Side-chain edits in a minibinder against a Haladaptatus SCP2 domain protein

A site that mixes methionines and aliphatic side chains with glutamine, serine and aspartate poses a double problem: a binder must cover the nonpolar surface without depriving the polar groups of hydrogen bonds. The site examined here belonged to an SCP2 sterol-binding domain-containing protein from an unclassified Haladaptatus.

Target sequence: MATDHTGPLIFPSQPWFDRYREVINGDEKHAKLADGYGTDFNGDYIFVMTDMPVDEMNEAEMPDFLREELDEFVHETPNDGHVGCAYLGLEDGRCTGARLVESPDAVDHGFVLTATIDDWKDLIDGQVDIISGMMSGRFALDGDMQKTLQYSAAAQRLTELAASVDAQFADEIYTN

Starting binder: MRRRPLTPEQRRMLEELLARFPEPDRPMARRIAEMLLQNGFDGGLEDLEDIVRTVLDTLKAAAQ

Predicted structure:
Amino acid sequence: MATDHTGPLIFPSQPWFDRYREVINGDEKHAKLADGYGTDFNGDYIFVMTDMPVDEMNEAEMPDFLREELDEFVHETPNDGHVGCAYLGLEDGRCTGARLVESPDAVDHGFVLTATIDDWKDLIDGQVDIISGMMSGRFALDGDMQKTLQYSAAAQRLTELAASVDAQFADEIYTN
Amino acid sequence: MRRRPLTPEQRRMLEELLARFPEPDRPMARRIAEMLLQNGFDGGLEDLEDIVRTVLDTLKAAAQ
């Protein structure tokens, strides 16, 4: 998927994750803070975004690529509304991959971080730091909490980098 | 996931840990340490202290 900027970067679209990967890999501060991360354990994340507001989106107005991503990667569930999943590969200060996936089972990972889409919006808008979000219960971690907290400065930097990517949301710009 | 109550041994380790921090830091250090202990931390006091100091420093830097 290209980094074409003729339209908005929609979180959580593939173009947004492509840009996020570029920003991470261009950041020397993160590289230093995450030195050694994931070299002796699987440091890769799945992000699970629940209660996605699909019914509030006007699919007819969306670019084809975004409608295709919605159809492929966002699924209705019994208890969590519409759910989307993304993979972020992290190893030794580098992002090795960033992409939408159909489910956590689609890729090896060491961690799953789950929150509502509204909580994810607050995170990528810089309204909440991830450590505080986990302590308050807004973000639920499945994985080695000790490893996550050992690298808390790197995790906070990743949040700052996400907030540096200009983001818009499909339910706010493609309205019925 | 249900949180488990701290064992008596974990409670003793927690109090020993907190004594190593200035009193203004103890409320947050307690929250961090309890999170670790309730999520399967099984190391020693020195390892617990190192992580708690790292997280506390991260939170303080973010508040600047």
């Amino acid at each position: 998927m290209a980094t074409d900027h003729t339209g908005p970067l929609i979180f959580p679209s593939q173009p947004w994750f492509d840009r996020y990967r570029e920003v991470i890999n261009g950041d020397e501060k993160h590289a230093k803070l995450a030195d050694g991360y994931g070299t002796d354990f699987n440091g890769d994340y799945i992000f699970v975004m629940t209660d996605m507001p699909v019914d509030e989106m006007n699919e007819a107005e969306m670019p084809d690529f975004l409608r295709e991503e919605l159809d492929e990667f966002v699924h209705e569930t019994p208890n969590d509304g519409h759910v989307g999943c993304a993979y972020l590969g992290l190893e030794d200060g580098r992002c090795t991959g960033a992409r939408l996936v159909e489910s956590p089972d689609a890729v090896d990972h060491g961690f799953v971080l789950t929150a509502t889409i509204d909580d994810w919006k607050d995170l990528i808008d810089g309204q909440v730091d991830i450590i505080s979000g986990m302590m308050s219960g807004r973000f639920a971690l499945d994985g080695d909490m000790q490893k996550t907290l050992q690298y808390s400065a790197a995790a906070q930097r990743l949040t700052e980098l996400a907030a540096s990517v200009d983001a818009q949301f499909a339910d706010e710009i493609y309205t019925n | 996931m249900r949180r488990r109550p701290l064992t008596p041994e974990q409670r003793r380790m927690l109090e020993e840990l907190l004594a190593r921090f200035p009193e203004p830091d103890r409320p947050m250090a307690r929250r961090i340490a309890e999170m670790l202990l309730q999520n399967g931390f099984d190391g020693g006091l020195e390892d617990l202290e190192d992580i708690v100091r790292t997280v506390l420093d991260t939170l303080k830097a973010a508040a600047q």

All structures and outcomes were computed, with prediction rather than experiment deciding each verdict.

The binder had 64 residues, so every higher residue number below belongs to the target. Initially, M28, R31, I32 and M35 of binder helix 2 gathered around target M135, with M35 also reaching M145, while L36 met Q146 and L149. Loop residues N39 and F41 lay against M145 and Q146, respectively. In helix 3, I51 and V55 shared L149, T58 hydrogen-bonded to S152, and L59 contacted I131. Each mutant was built on, and compared with, the best design so far, called the parent.

Mutant 1. In terms of predicted binding, I32L with F41Y was a step backward from the parent. Leucine in helix 2 still rested on target M135, and the loop tyrosine still met Q146. The edits moved a methyl branch and added a hydroxyl, but the unchanged contacts did not explain the loss.

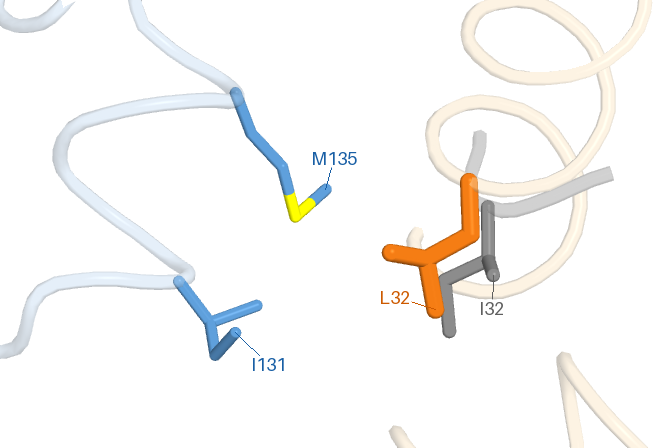
Binder edit I32L beside target I131 and M135, with the old side chain gray, the new one orange and target residues blue. Here and below, any dashes link polar atoms that lie close in one sampled model; the text counts only contacts that most of the models share.

Mutant 2. The combination of M35Q, L36R, I51V and V55A was predicted to be strongly destabilizing for binding. No reliable binding geometry emerged. The original side chains had covered target M135, M145 and L149, so making two polar and shortening the others probably removed much of the hydrophobic packing.

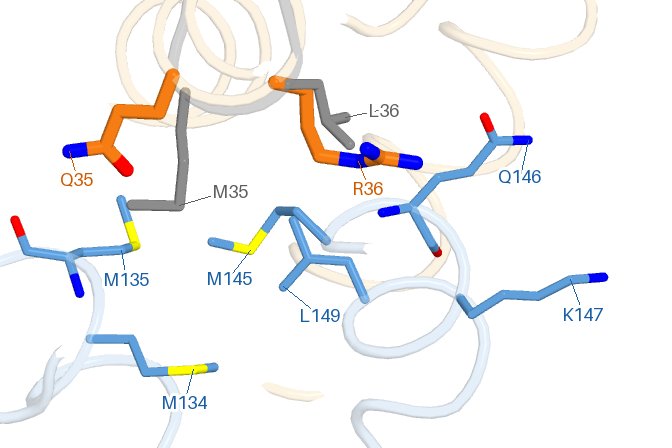
L36R and M35Q superimposed on the parent's pose, near target M135, M145, Q146 and L149.

Mutant 3. The M35F, V55A mutant was predicted to bind more strongly than the parent. Phenylalanine kept the methionine's contacts with target M135 and M145 and added M134 and L149, a plausible fit of a broad ring among flexible nonpolar chains. In helix 3, alanine gave up L149, perhaps making room for the ring, and only grazed I131 and S152. Binder T58 gained I131 and switched its hydrogen bond from S152 to the A153 backbone. Both edits were carried forward, their separate contributions unresolved.

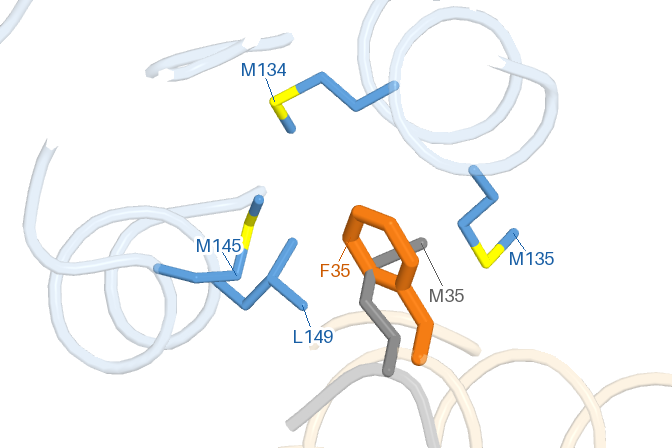
M35F among target M134, M135, M145 and L149.

Mutant 4. Together, E16R, F35L, Q38E and A55V appeared detrimental to modelled binding. Leucine retained only target M145 from the ring's partners, although valine recovered L149. Positions 16 and 38 made no lasting target contact before or after, so reduced packing at 35 seemed the likelier cause.

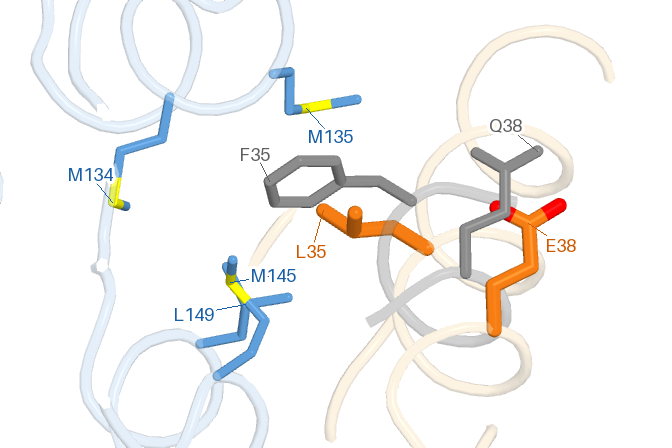
F35L and Q38E with target M134, M135, M145 and L149.

Mutant 5. With R3W, F41S, A55H and L59V, predicted affinity worsened sharply. The binder could not be placed with confidence. Serine removed the ring that had met target Q146, valine shortened the side chain facing I131, and histidine may have crowded the space beside I131 and S152. Tryptophan added bulk where R3 had brushed M135.

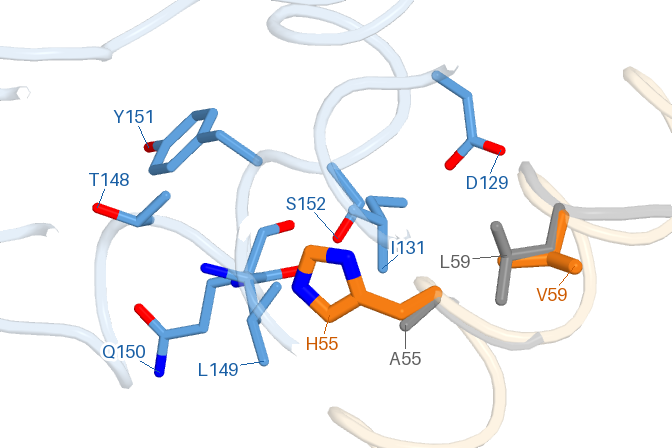
A55H and L59V superimposed on the parent's pose, near target I131, L149 and S152.

Mutant 6. The pair F35L and L37F was classified by prediction as affinity-reducing. Leucine at 35 again reached only target M145, and binder I32 lost M135, while position 37 stayed out of steady contact. Because A55 was retained, the result suggested that the ring at 35 mattered in its own right.

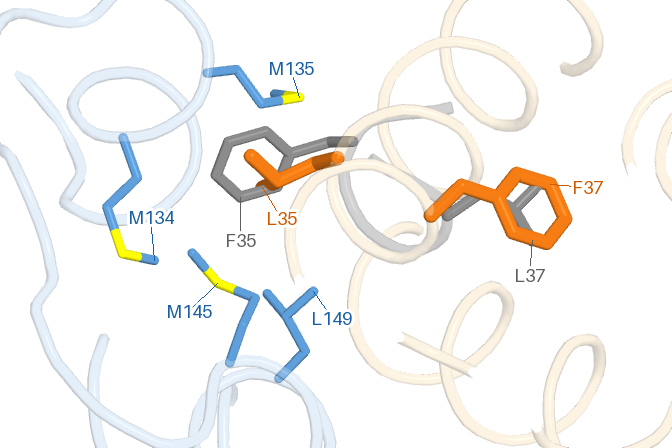
F35L and L37F with target M134, M135, M145 and L149.

Mutant 7. For computed binding, R3T, I32Q, F35I and F41M were a large step backward. The arrangement of the complex was uncertain. An amide in place of the hydrocarbon against target M135, together with the loss of the rings facing M145 and Q146, plausibly left too little nonpolar surface to seat the binder.

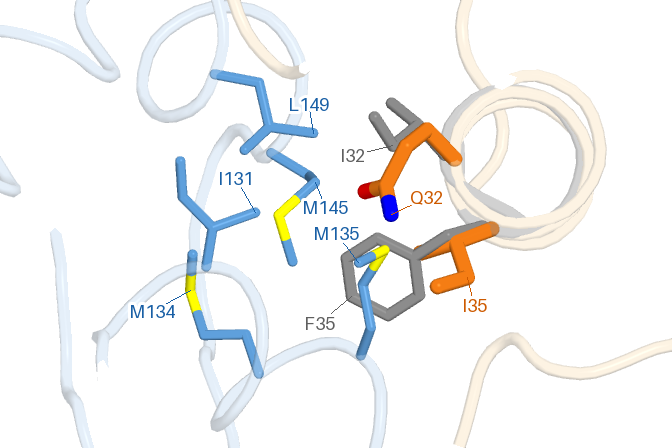
F35I and I32Q superimposed on the parent's pose, near target M134, M135 and M145.

Mutant 8. The computed verdict on M28V with F35I was strongly destabilizing for binding. Isoleucine held target M135 and M145 but lost M134 and L149, and valine gave up a faint contact with M135. Both are β-branched residues, which may have suited helix 2 poorly. New contacts from binder L59 to S132 and A62 to D129 did not compensate.

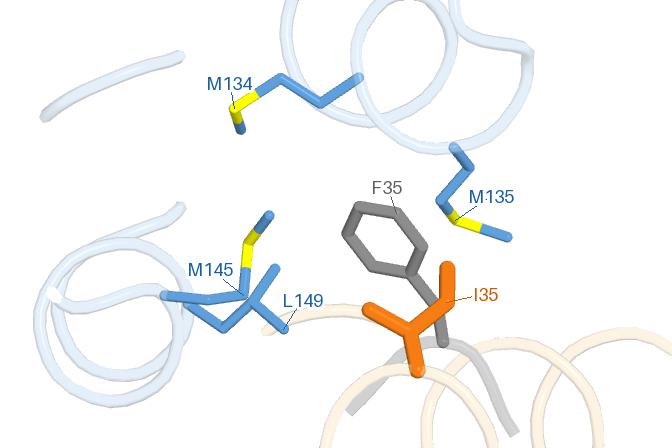
F35I among target M134, M135, M145 and L149.

Mutant 9. The mutant carrying R31Q, F35E, F41Y and A62E was expected to bind far less strongly than the parent. Q31 settled against target M135 and Y41 kept Q146, but E35 lost M134 and L149 and put a carboxylate against methionines, probably at a desolvation cost. Near the end of helix 3, E62 hydrogen-bonded to Q156 yet lay against D129 and near E160, inviting repulsion.

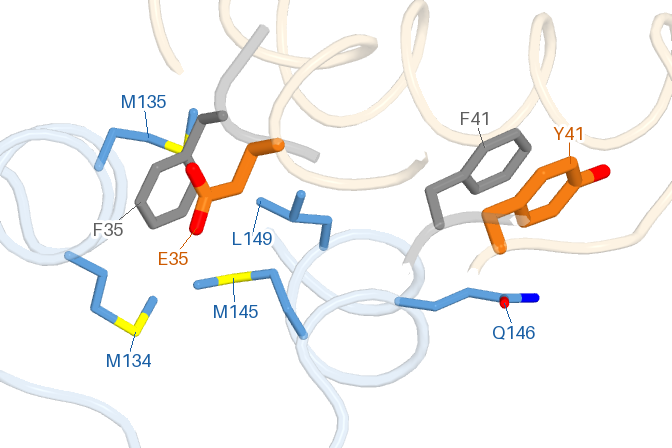
F35E and F41Y with target M135, M145, Q146 and L149.

Mutant 10. The edits L36F, F41L, L59I and A62Y appeared highly detrimental to predicted binding. No dependable pose was obtained, leaving the cause unclear. Side chains facing target L149, Q146, I131 and Q156 were all reshaped, and the new rings may have been too bulky.

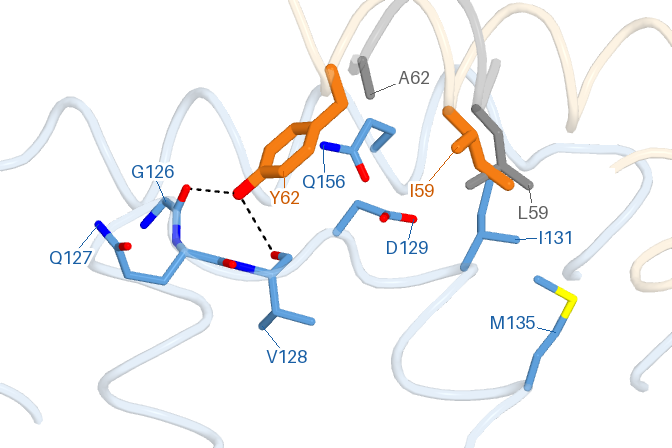
A62Y and L59I near target D129, I131 and Q156.

Mutant 11. After I32L, F35N, I51T and A55R, computed affinity fell steeply. The new contacts could not be assigned reliably. Asparagine offered a short polar group to the target's methionine cluster, and arginine introduced length and charge beside I131; either could have disrupted packing.

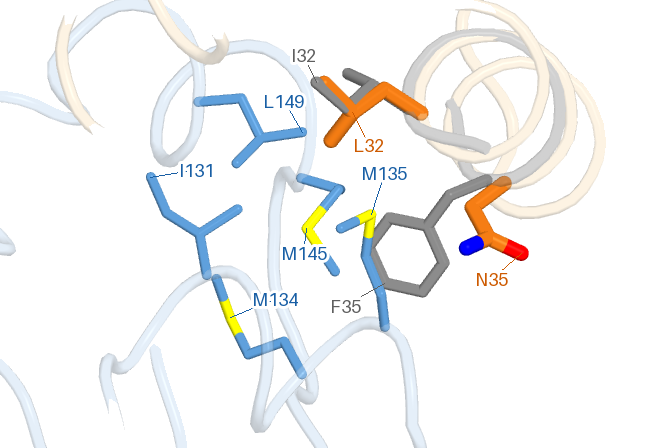
F35N and I32L superimposed on the parent's pose, near target I131, M135 and M145.

Mutant 12. Prediction classed I32F with F41Q as strongly affinity-reducing. The binder's position was poorly defined even though F35 remained. A second ring beside target M135 may have overfilled that space, while glutamine removed the flat surface that had lain against Q146.

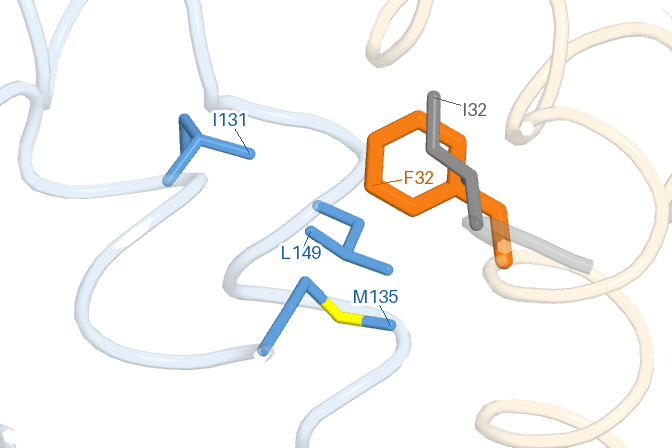
I32F near target I131, M135 and L149.

Mutant 13. In terms of modelled binding, F35L, D47E, E49S and T54D fell far behind the parent. E47 in helix 3 formed hydrogen bonds to target Q146 and Q150, but L35 kept only M145, and binder T58 lost A153. S49 made no steady contact. D54 only skimmed S152, and its charge, where threonine had bordered L149, may have deepened the loss.

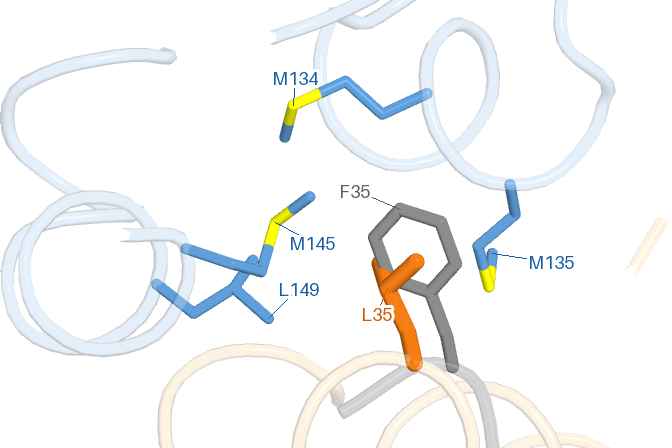
F35L beside target M134, M135, M145 and L149.

Mutant 14. M28W with A62N was computed to be markedly destabilizing for binding. Despite its size, tryptophan made only glancing contact with target S132 and M135. Asparagine hydrogen-bonded to D129 and Q156, while binder T58 lost I131 and regained its bond to S152. These contacts did not account for so large a decline.

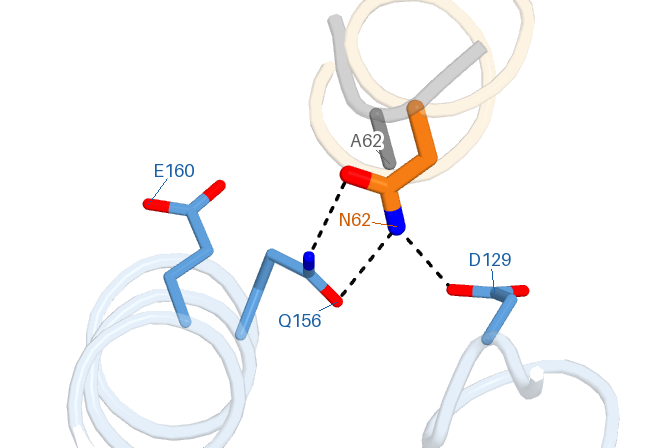
A62N with target D129, Q156 and E160.

Mutant 15. The F35L, A55V mutant was predicted to bind less strongly than the parent. Leucine touched only target M145, valine returned to L149, and binder T58 lost I131 and A153. This reproduced the outcome of mutant 4 without its charge edits, supporting the pairing of a large ring at 35 with a small residue at 55.

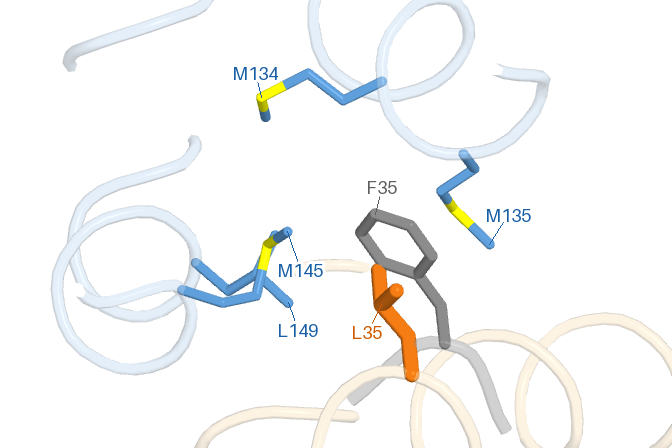
F35L with target M134, M135, M145 and L149.

Mutant 16. Together, I32L, D47E, I51T and A62I appeared beneficial to predicted binding. Where alanine had scarcely reached target Q156, I62 lay against both Q156 and D129, adding surface without charge. L32 kept M135, and E47 lightly touched Q146. T51 retained Q146, L149 and Q150, its hydroxyl perhaps suiting the glutamines. Binder T54 also closed onto Q150, and T58 added a hydrogen bond to S152. No single edit could be credited, and all four were carried forward.

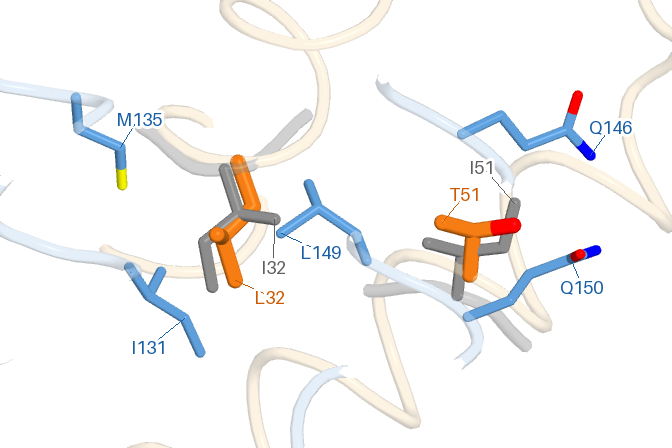
I51T and I32L with target M135, Q146, L149 and Q150.

Mutant 17. With R31Y and A55S, predicted affinity worsened greatly. Tyrosine contacted target M135 as arginine had, and serine kept alanine's marginal contacts with I131, L149 and S152. The contacts therefore offered no explanation, although a partly buried hydroxyl at 55 or the lost charge at 31 could have been costly.

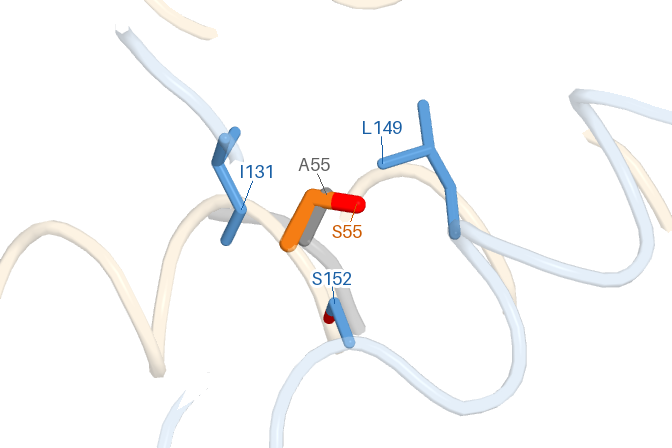
A55S near target I131, L149 and S152.

The best design was mutant 16, which carried I32L, M35F, D47E, I51T, V55A and A62I and was predicted to bind far better than the starting binder.

Final binder: MRRRPLTPEQRRMLEELLARFPEPDRPMARRLAEFLLQNGFDGGLEELEDTVRTALDTLKAIAQ

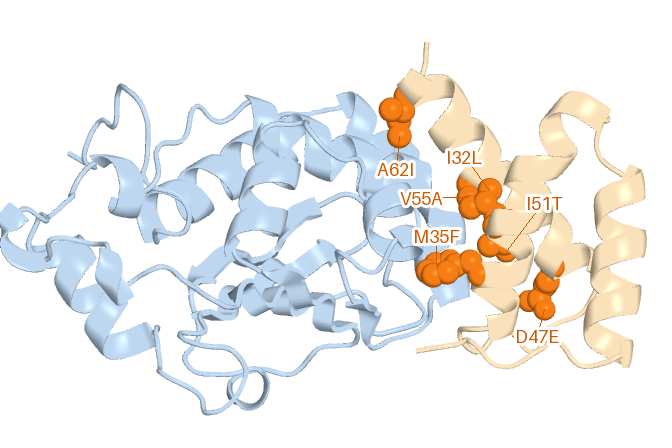
The final complex, with the target pale blue, the binder pale orange and side chains that differ from the start as orange spheres.

Overall, the predictions favored a nonpolar helix 2 face over target M134, M135, M145 and L149: phenylalanine at binder position 35, aliphatic residues at 32 and 36, and alanine at 55 on the neighboring helix. R31 on M135, N39 on M145, F41 on Q146 and L59 on I131 were retained, though none was tested alone. Toward the polar edge, the favored design used threonines at 51 and 54 beside Q150, T58 bonded to S152 and the A153 backbone, and an uncharged isoleucine at 62 against D129 and Q156.

The predictions disfavored combinations that put aliphatic or polar residues in place of F35, bulky or polar residues at 55, or an acid at 62 near target D129 and E160. Extra hydrogen bonds at the periphery did not rescue mutants that had lost packing on the methionine cluster.